The target was an alcohol dehydrogenase from Mycobacteriales.

Target sequence: MIAAVIPEFGRMKVREVDDPQLSGSTDVIVKVAAAGVCRTDLETMSGGLVPAYGQPIFPYVAGHETTGWVEAVGSEVSVVAPGDPVLLHPLITCGLCDGCRAGRDMYCSNSRFPGVDATTWGGFAEYMLTGERAVVPLPGDADLVELAGFSDAGLTAYHAVKRLVPYLNPNGTVAVIGVGGVGHFAVQLLREMTSCTVIALDVDSARAQLGEQLGAHASFHGPIETLLESVLELTNGGVDAVMDCASGGSQSVTPLDFVRKGGTVSLVGGGASLNVDTLSAVVKEITIVTNLVGTYTELQELIGMQRSGLRSLHTTFPLSDTTEALHALTTGSVAGRAVLVP

Starting binder sequence: GLTEEEVEQLRRYLTPENAERVLRELRREAEASGDPIDELIYRFLEGAQAAARTPEERVDAQVRTLEYWAEEFPDYAVIQAALEQLREFLRQ

The two are predicted to dock like this:
């Protein structure tokens, strides 16, 4: 098969490799229809994930946002059959640990994270090996290219909004910092799942305006300090909650500065440090919520949200153009997601 | 980008100390540029060198990574600075 292979840190090469093979009775081989490209894939290439997952076994294949058709199934697979269209949950979970029994896939103590975990190959290939527990069956008419971004970016946004809802008042205000791959889902999901006023914030004017096109009631663009000033002026002292989808802090401005007394900060993603002055946080009685992926059941719920008009905005690239897709992601020239098509 | 002859000469004559000096200068160039692609190229060069187990492997990793990214992103400040410094080294 053809794959975008990482032979060592700092390089990627599209080349022929051996096809994946069934080895476990619950294994599933997927013919990849589409694979979403995420900033995490850049960290995989650069060695930025070594502190979390250790040294990769090279060659490695990234990609953790995958749709396709079932190519082959192990002898005990019962939820899908060859030819079925599917969306993959990012995690392959064990089903037997306390996390799995609680329905908390992200808490699985024996999980694999294909395309991220440095040992399990991901979706930047013509075929991908996964497990039955990760496979979400789709309707026969599903748009597999559009649904690729639902696998992680959409799921993460959905999980984060669900965790935020208990902290929101009716007709409250929520700011979304960063209208990118995750943030463009967050704006839409807040509009669908809450009665809150939604404010879209981005350094880039086109991405901020995209937030309004996707249902935000207001948008602002510019440096984080300008965004803070605009939000404080509009809200007379801060929003009820902020969703940070972009690690939007600076040395002098953090997501905490955007919220009112009693406000909530939702951290949606990683890659930056958050410095918190504890006295400042205490006198505002701030809640901080962190988010990790989402559950298999939440992914099923998110797919159902398409009926409400939920969209994954995307730009497609052939698998042979993986480097061009990474470039487009880095420059911010893609609305929503960059998506690889084998 | 680098010619096959330049790559071969660098693999033969570039010392680990000179390779490390070039990487430090490229860090300054990426910071001065402020371009997210220059920052990305620098992170790839840093990651490739940090993974190397021996000083000789660090030289090889730098040359291979520069050869690759000079082909993909030839006009970026970090690549131009790298080519200039390595060619200056070869003139000695």
């Amino acid at each position: 098969m053809i794959a975008a292979v990482i032979p060592e840190f700092g390089r990627m090469k599209v080349r022929e490799v051996d096809d994946p093979q069934l080895s476990g009775s619950t294994d599933v081989i997927v013919k990849v229809a589409a694979a979403g490209v995420c900033r995490t894939d850049l960290e995989t290439m650069s060695g930025g994930l070594v502190p979390a997952y250790g040294q990769p076994i090279f060659p490695y294949v990234a990609g953790h946002e995958t749709t396709g058709w079932v190519e082959a199934v192990g002898s005990e697979v019962s939820v899908v059959a060859p030819g079925d269209p599917v969306l993959l949950h990012p995690l392959i979970t064990c089903g037997l640990c306390d996390g799995c029994r609680a329905g908390r896939d992200m808490y699985c103590s024996n999980s694999r994270f294909p395309g991220v975990d440095a040992t399990t190959w991901g979706g930047f290939a013509e075929y991908m090996l996964t497990g039955e527990r990760a496979v979400v069956p789709l309707p026969g008419d599903a748009d597999l290219v559009e649904l690729a971004g639902f696998s992680d970016a959409g799921l993460t946004a959905y999980h984060a909004v669900k965790r935020l809802v208990p902290y929101l008042n009716p007709n409250g205000t929520v700011a979304v910092i960063g209208v990118g791959g995750v943030g463009h889902f967050a704006v839409q999901l807040l509009r669908e799942m809450t009665s809150c006023t939604v404010i879209a914030l981005d350094v880039d004017s086109a991405r901020a305006q995209l937030g309004e096109q996707l249902g935000a009631h207001a948008s602002f663009h510019g440096p984080i300090e300008t965004l803070l000033e605009s939000v404080l002026e509009l809200t007379n002292g801060g929003v009820d909650a902020v969703m940070d989808c972009a690690s939007g802090g600076s040395q002098s401005v953090t997501p905490l500065d955007f919220v009112r007394k009693g406000g909530t900060v939702s951290l949606v993603g990683g890659g930056a440090s958050l410095n918190v002055d504890t006295l400042s946080a205490v006198v505002k009685e701030i809640t901080i919520v962190t988010n990790l992926v989402g559950t298999y059941t939440e992914l099923q719920e998110l797919i159902g949200m398409q009926r409400s008009g939920l969209r994954s905005l995307h730009t497609t690239f052939p698998l042979s153009d993986t480097t061009e897709a990474l470039h487009a992601l880095t420059t911010g020239s893609v609305a929503g997601r960059a998506v690889l098509v084998p | 980008g680098l010619t096959e002859e330049e790559v071969e000469q660098l693999r033969r004559y570039l010392t680990p100390e000179n390779a490390e000096r070039v990487l430090r200068e490229l860090r300054r160039e990426a910071e001065a540029s402020g371009d997210p692609i220059d920052e990305l190229i620098y992170r790839f060069l840093e990651g490739a060198q940090a993974a190397a187990r021996t000083p000789e492997e660090r030289v090889d990793a730098q040359v291979r990574t520069l050869e690759y990214w000079a082909e993909e992103f030839p006009d970026y400040a970090v690549i131009q600075a790298a080519l200039e410094q390595l060619r200056e080294f070869l003139r000695q």

All structures and binding effects described here were predicted by computation, and none was measured.

## Round 1: Q9E/T65V

The binder mutations Q9E/T65V were flagged for a large predicted affinity gain and were carried into the working design. Position 9, in helix 1, had no stable target contact before or after. In helix 4, V65 packed against target G10, as threonine had. Replacing a hydroxyl with a methyl may have suited this close approach to a glycine, although neither mutation was tested alone. Elsewhere, binder Y76 gained packing on target H327, and binder W69 lost contact with target M45.

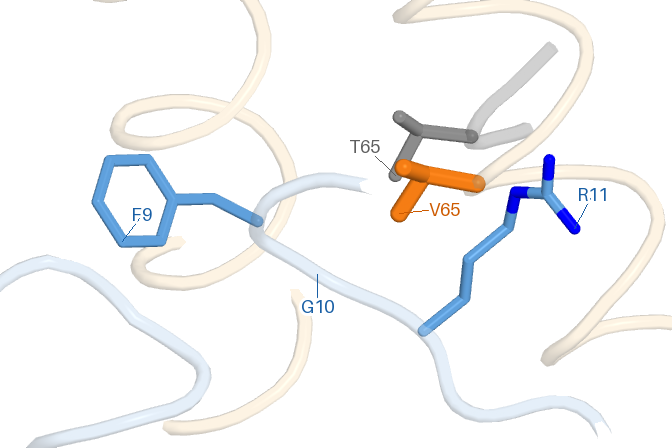
T65V beside target F9, G10 and R11, with the old side chain in gray, the new one in orange and target residues in blue. These views use one predicted model apiece and draw its polar contacts as dashes; the description keeps to bonds found in a majority of the models.

## Round 2: A48Y/E72R

The A48Y/E72R mutant looked like a large step backward in predicted binding and was dropped. A48, in helix 3, had only grazed target F9. E72, in helix 4, had packed on target T323 near the like-charged E324. Arginine might have relieved that repulsion, but the mutant could not be placed reliably on the target. Tyrosine may have been too large for position 48, though either change could have been responsible.

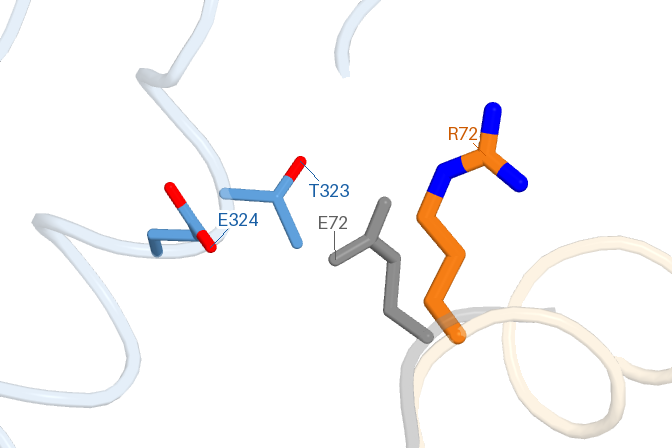
E72R near target T323 and E324, with the variant laid onto the earlier design's pose.

## Round 3: W69A/E72N

W69A/E72N appeared strongly detrimental to predicted binding and was rejected. W69, in helix 4, had hydrogen-bonded to the backbone of target G10 and, like E72, packed on target T323. No dependable binding mode emerged. Alanine lacks both the ring and the hydrogen-bond donor of tryptophan, a plausible cause, but the effect of neutralizing position 72 could not be separated.

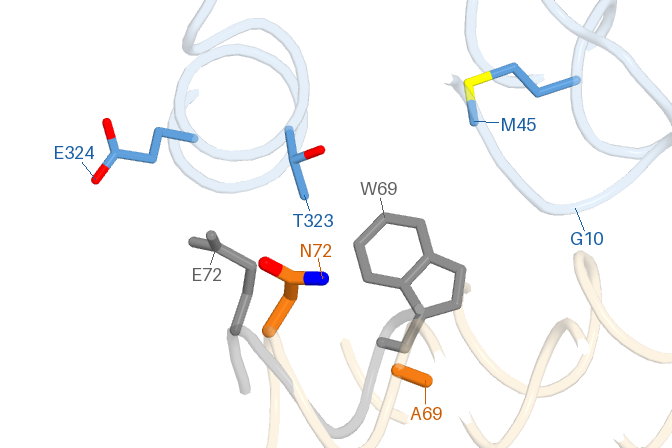
W69A and E72N with target G10, M45, T323 and E324, overlaid on the earlier design's pose.

## Round 4: V65I/Y76S

Upon V65I/Y76S, the complex was predicted to form far less readily, and the working design was kept. V65 had sat against target G10, while Y76, in a binder loop, had packed on and hydrogen-bonded to target H327. The mutant's placement was uncertain. Isoleucine may have crowded the glycine, or serine may have been too short to reach the histidine.

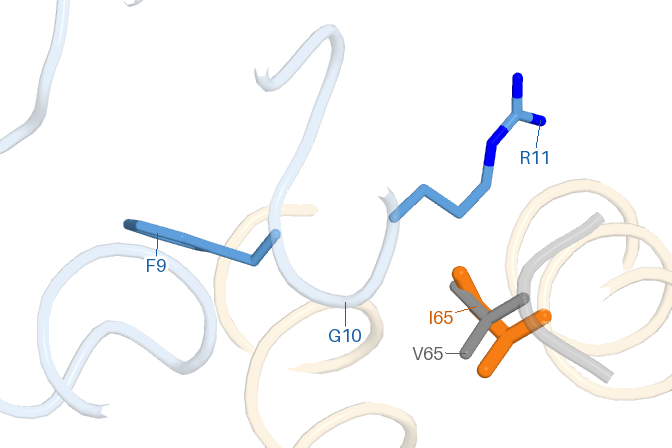
V65I beside target F9, G10 and R11.

## Round 5: P36N/F44Y

With P36N/F44Y, the modelled association deteriorated sharply, and both mutations were discarded. In helix 3, P36 had made only marginal contact with target T330, whereas F44 had packed on target G10, M45 and S46. No reliable complex was obtained. The added hydroxyl may have fitted poorly there, or losing proline may have altered the start of the helix.

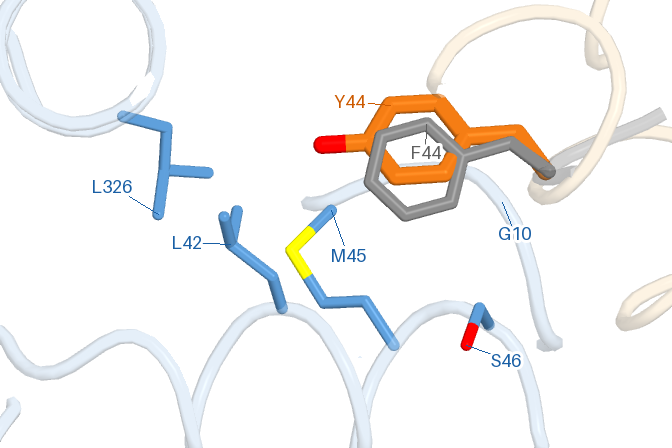
F44Y among target G10, L42, M45, S46 and L326, superimposed on the earlier design's pose.

## Round 6: L40Y/F73I

Taken together, L40Y/F73I appeared to disfavor binding strongly in the prediction and were not retained. L40, in helix 3, had packed on target L42 and T330, and the loop residue F73 on target T323 and H327. The mutant had no well-defined position on the target. Enlarging one side chain and removing the other's flat ring may have spoiled the fit despite keeping both largely hydrophobic.

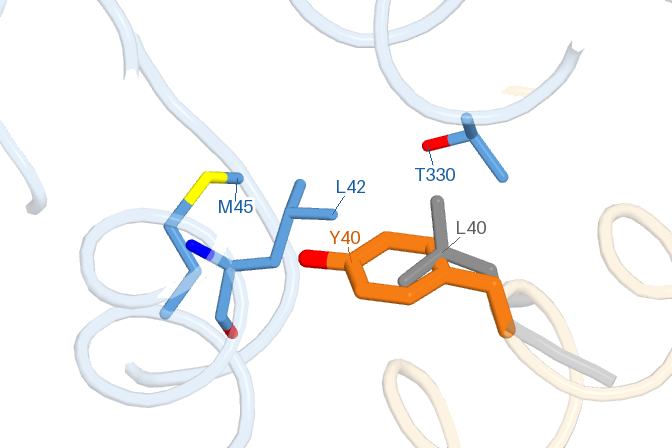
L40Y near target L42, M45 and T330, laid onto the earlier design's pose.

## Round 7: R64Y/Y68L

R64Y/Y68L was flagged for a large predicted affinity loss and was set aside. In helix 4, R64 had formed a salt bridge with target E8 and packed on E8 and the like-charged R11. Y68 had packed on target R11, M12 and T323 and hydrogen-bonded to T323. The new side chains could preserve neither the salt bridge nor that hydrogen bond, which may explain why no convincing complex was found.

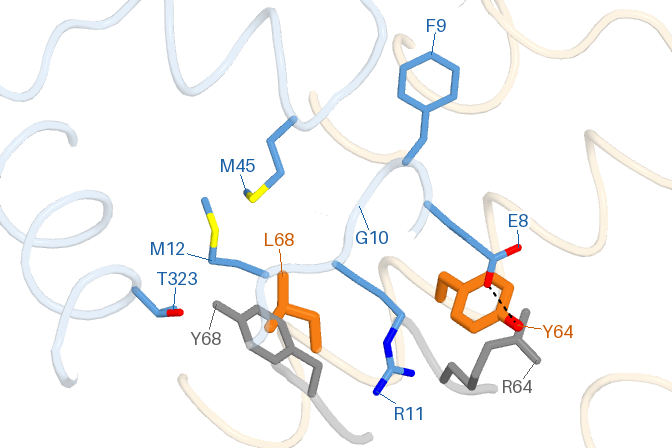
R64Y and Y68L with target E8, F9, G10, R11, M12, M45 and T323.

## Round 8: R43A/F44Y

The R43A/F44Y mutant looked much weaker in predicted binding and was dropped. Alanine removed the charge that had paired binder R43, in helix 3, with target E43, and the mutant's placement was unreliable. Tyrosine at binder position 44 had now accompanied two poor results, which raised suspicion without isolating its effect.

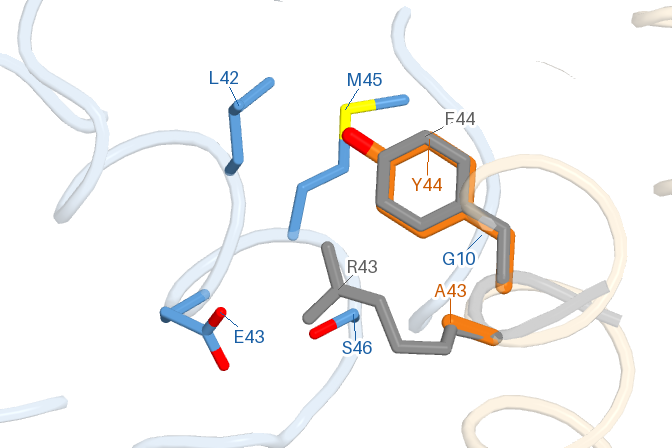
R43A and F44Y with target G10, L42, E43, M45 and S46.

## Round 9: Y76E

Y76E appeared highly detrimental to predicted binding and was rejected. Tyrosine had packed on and hydrogen-bonded to target H327, whereas glutamate held no lasting target contact. This single mutation showed that position 76 mattered, although it did not distinguish the cost of losing the ring from that of introducing glutamate.

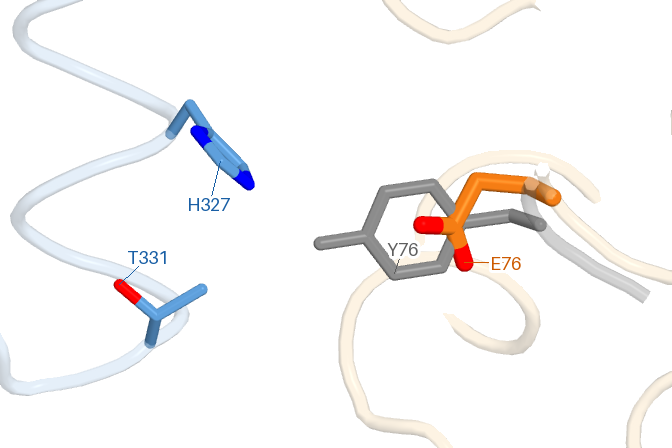
Y76E near target H327 and T331.

## Round 10: F44I/R64E

Upon F44I/R64E, predicted complex formation fell steeply, so the working design stood. No trustworthy binding mode was found. Glutamate at binder position 64 might have complemented target R11, but it would also have turned the salt bridge with target E8 into a repulsion. The β-branched isoleucine may also have fitted poorly where F44 had met target G10, M45 and S46.

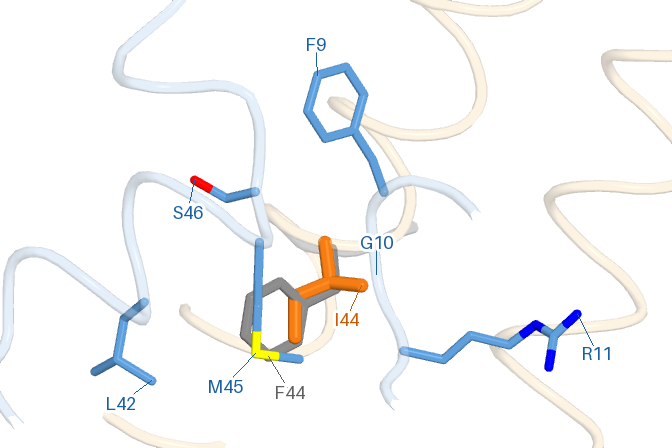
F44I among target F9, G10, R11, L42, M45 and S46, overlaid on the earlier design's pose.

## Round 11: F44M/Y76D

With F44M/Y76D, the predicted association seemed to hold, and the working design was left unchanged. M44 kept the contacts with target G10, M45 and S46 and also reached L42, while D76 lost hold of target H327. Binder Y68 and W69 gained packing on target M45, and binder F73 lost it on target T323. A gain from the flexible methionine may have offset a loss at position 76.

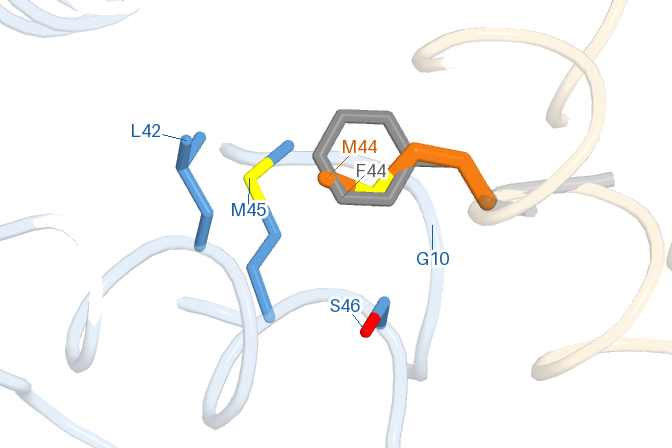
F44M among target G10, L42, M45 and S46.

## Round 12: F44N/L90A

As a pair, F44N/L90A appeared to favor predicted binding and gave the new working design. N44 packed on target G10 and S46 but not M45. Position 90, in helix 5, had no stable target contact in either form. Binder W69 exchanged packing on target T323 for M45, and binder Y76 lost both interactions with target H327. These mostly diminished contacts did not explain the improvement, and neither mutation could be credited alone.

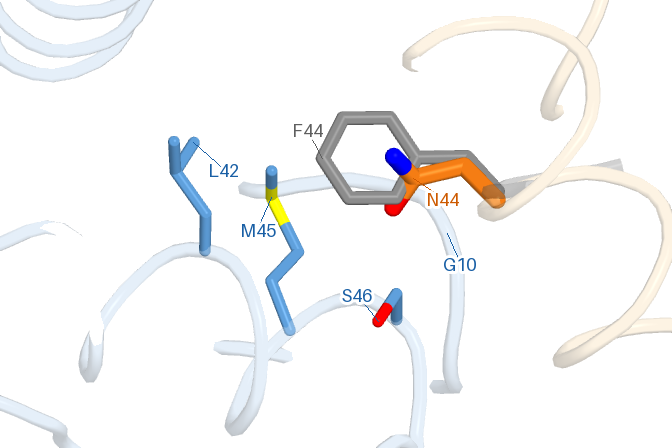
F44N among target G10, L42, M45 and S46.

## Round 13: N44M

N44M was flagged for a predicted affinity gain and was carried forward. Methionine retained the contacts with target G10 and S46 and added L42 and M45. Binder Y68 gained packing on target M45, binder W69 regained target T323, and binder Y76 recovered its hydrogen bond to target H327. This round isolated methionine's advantage over asparagine, probably because a longer, nonpolar chain better suited the target's leucine and methionine.

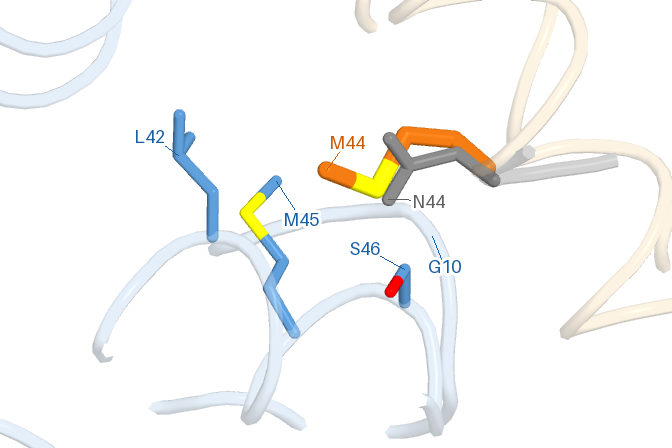
N44M among target G10, L42, M45 and S46.

## Round 14: A61M/V65L

The A61M/V65L mutant looked like a major setback for predicted binding and was discarded. In helix 4, A61 had brushed target E8, but M61 made no persistent contact. L65 packed on target R11 as well as G10. Binder R64 lost its packing on target E8 and R11, and binder Y68 traded packing on target M12 for a hydrogen bond to its backbone. New packing of binder P36 on target T330 and binder W69 on target H327 did not compensate. The added bulk may have shifted helix 4 against the target loop.

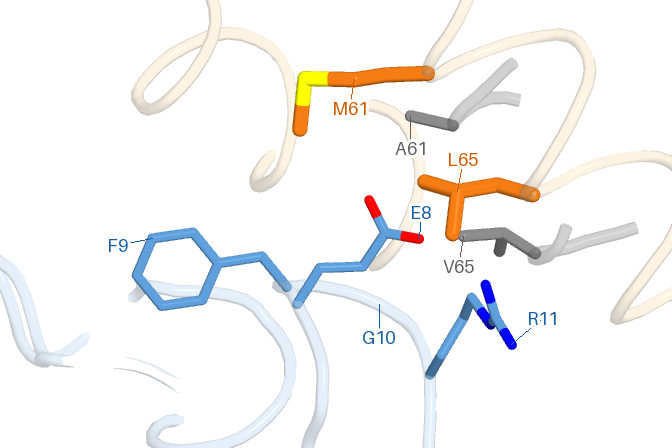
A61M and V65L beside target E8, F9, G10 and R11.

## Final design and target preferences

The best design came from round 13 and carried Q9E/F44M/T65V/L90A. Its interface was modelled with confidence, and its predicted binding was far better than that of the starting design.

Final binder sequence: GLTEEEVEELRRYLTPENAERVLRELRREAEASGDPIDELIYRMLEGAQAAARTPEERVDAQVRVLEYWAEEFPDYAVIQAALEQLREFARQ

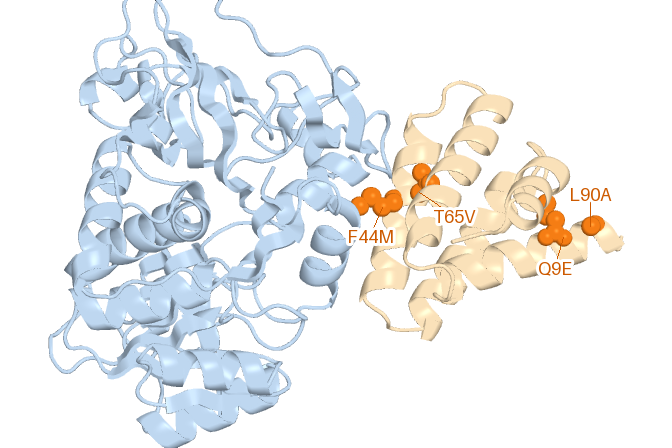
The final complex, with the target in pale blue, the binder in pale orange and side chains that differ from the start as orange spheres.

On binder helix 3, the predictions favored a flexible, nonpolar methionine at position 44 against target G10, L42, M45 and S46. Around it, the design retained hydrophobic I37 against target H327, T330 and T331, L40 against target L42 and T330, and a small A51 against target F9.

On helix 4 and the following loop, they favored a compact valine at position 65 against target G10, together with the original aromatics. Binder Y68 and W69 packed on target M45 and T323 and hydrogen-bonded to T323 and the G10 backbone, respectively, while binder F73 and Y76 covered target H327. Positive charges at binder positions 43 and 64 paired with target E43 and E8.

The predictions argued against glutamate at position 76. More tentatively, because these changes came in pairs, they also argued against removing the other aromatics of this cluster or either salt bridge, placing tyrosine or isoleucine at position 44, and adding bulk at positions 40, 48, 61 or 65.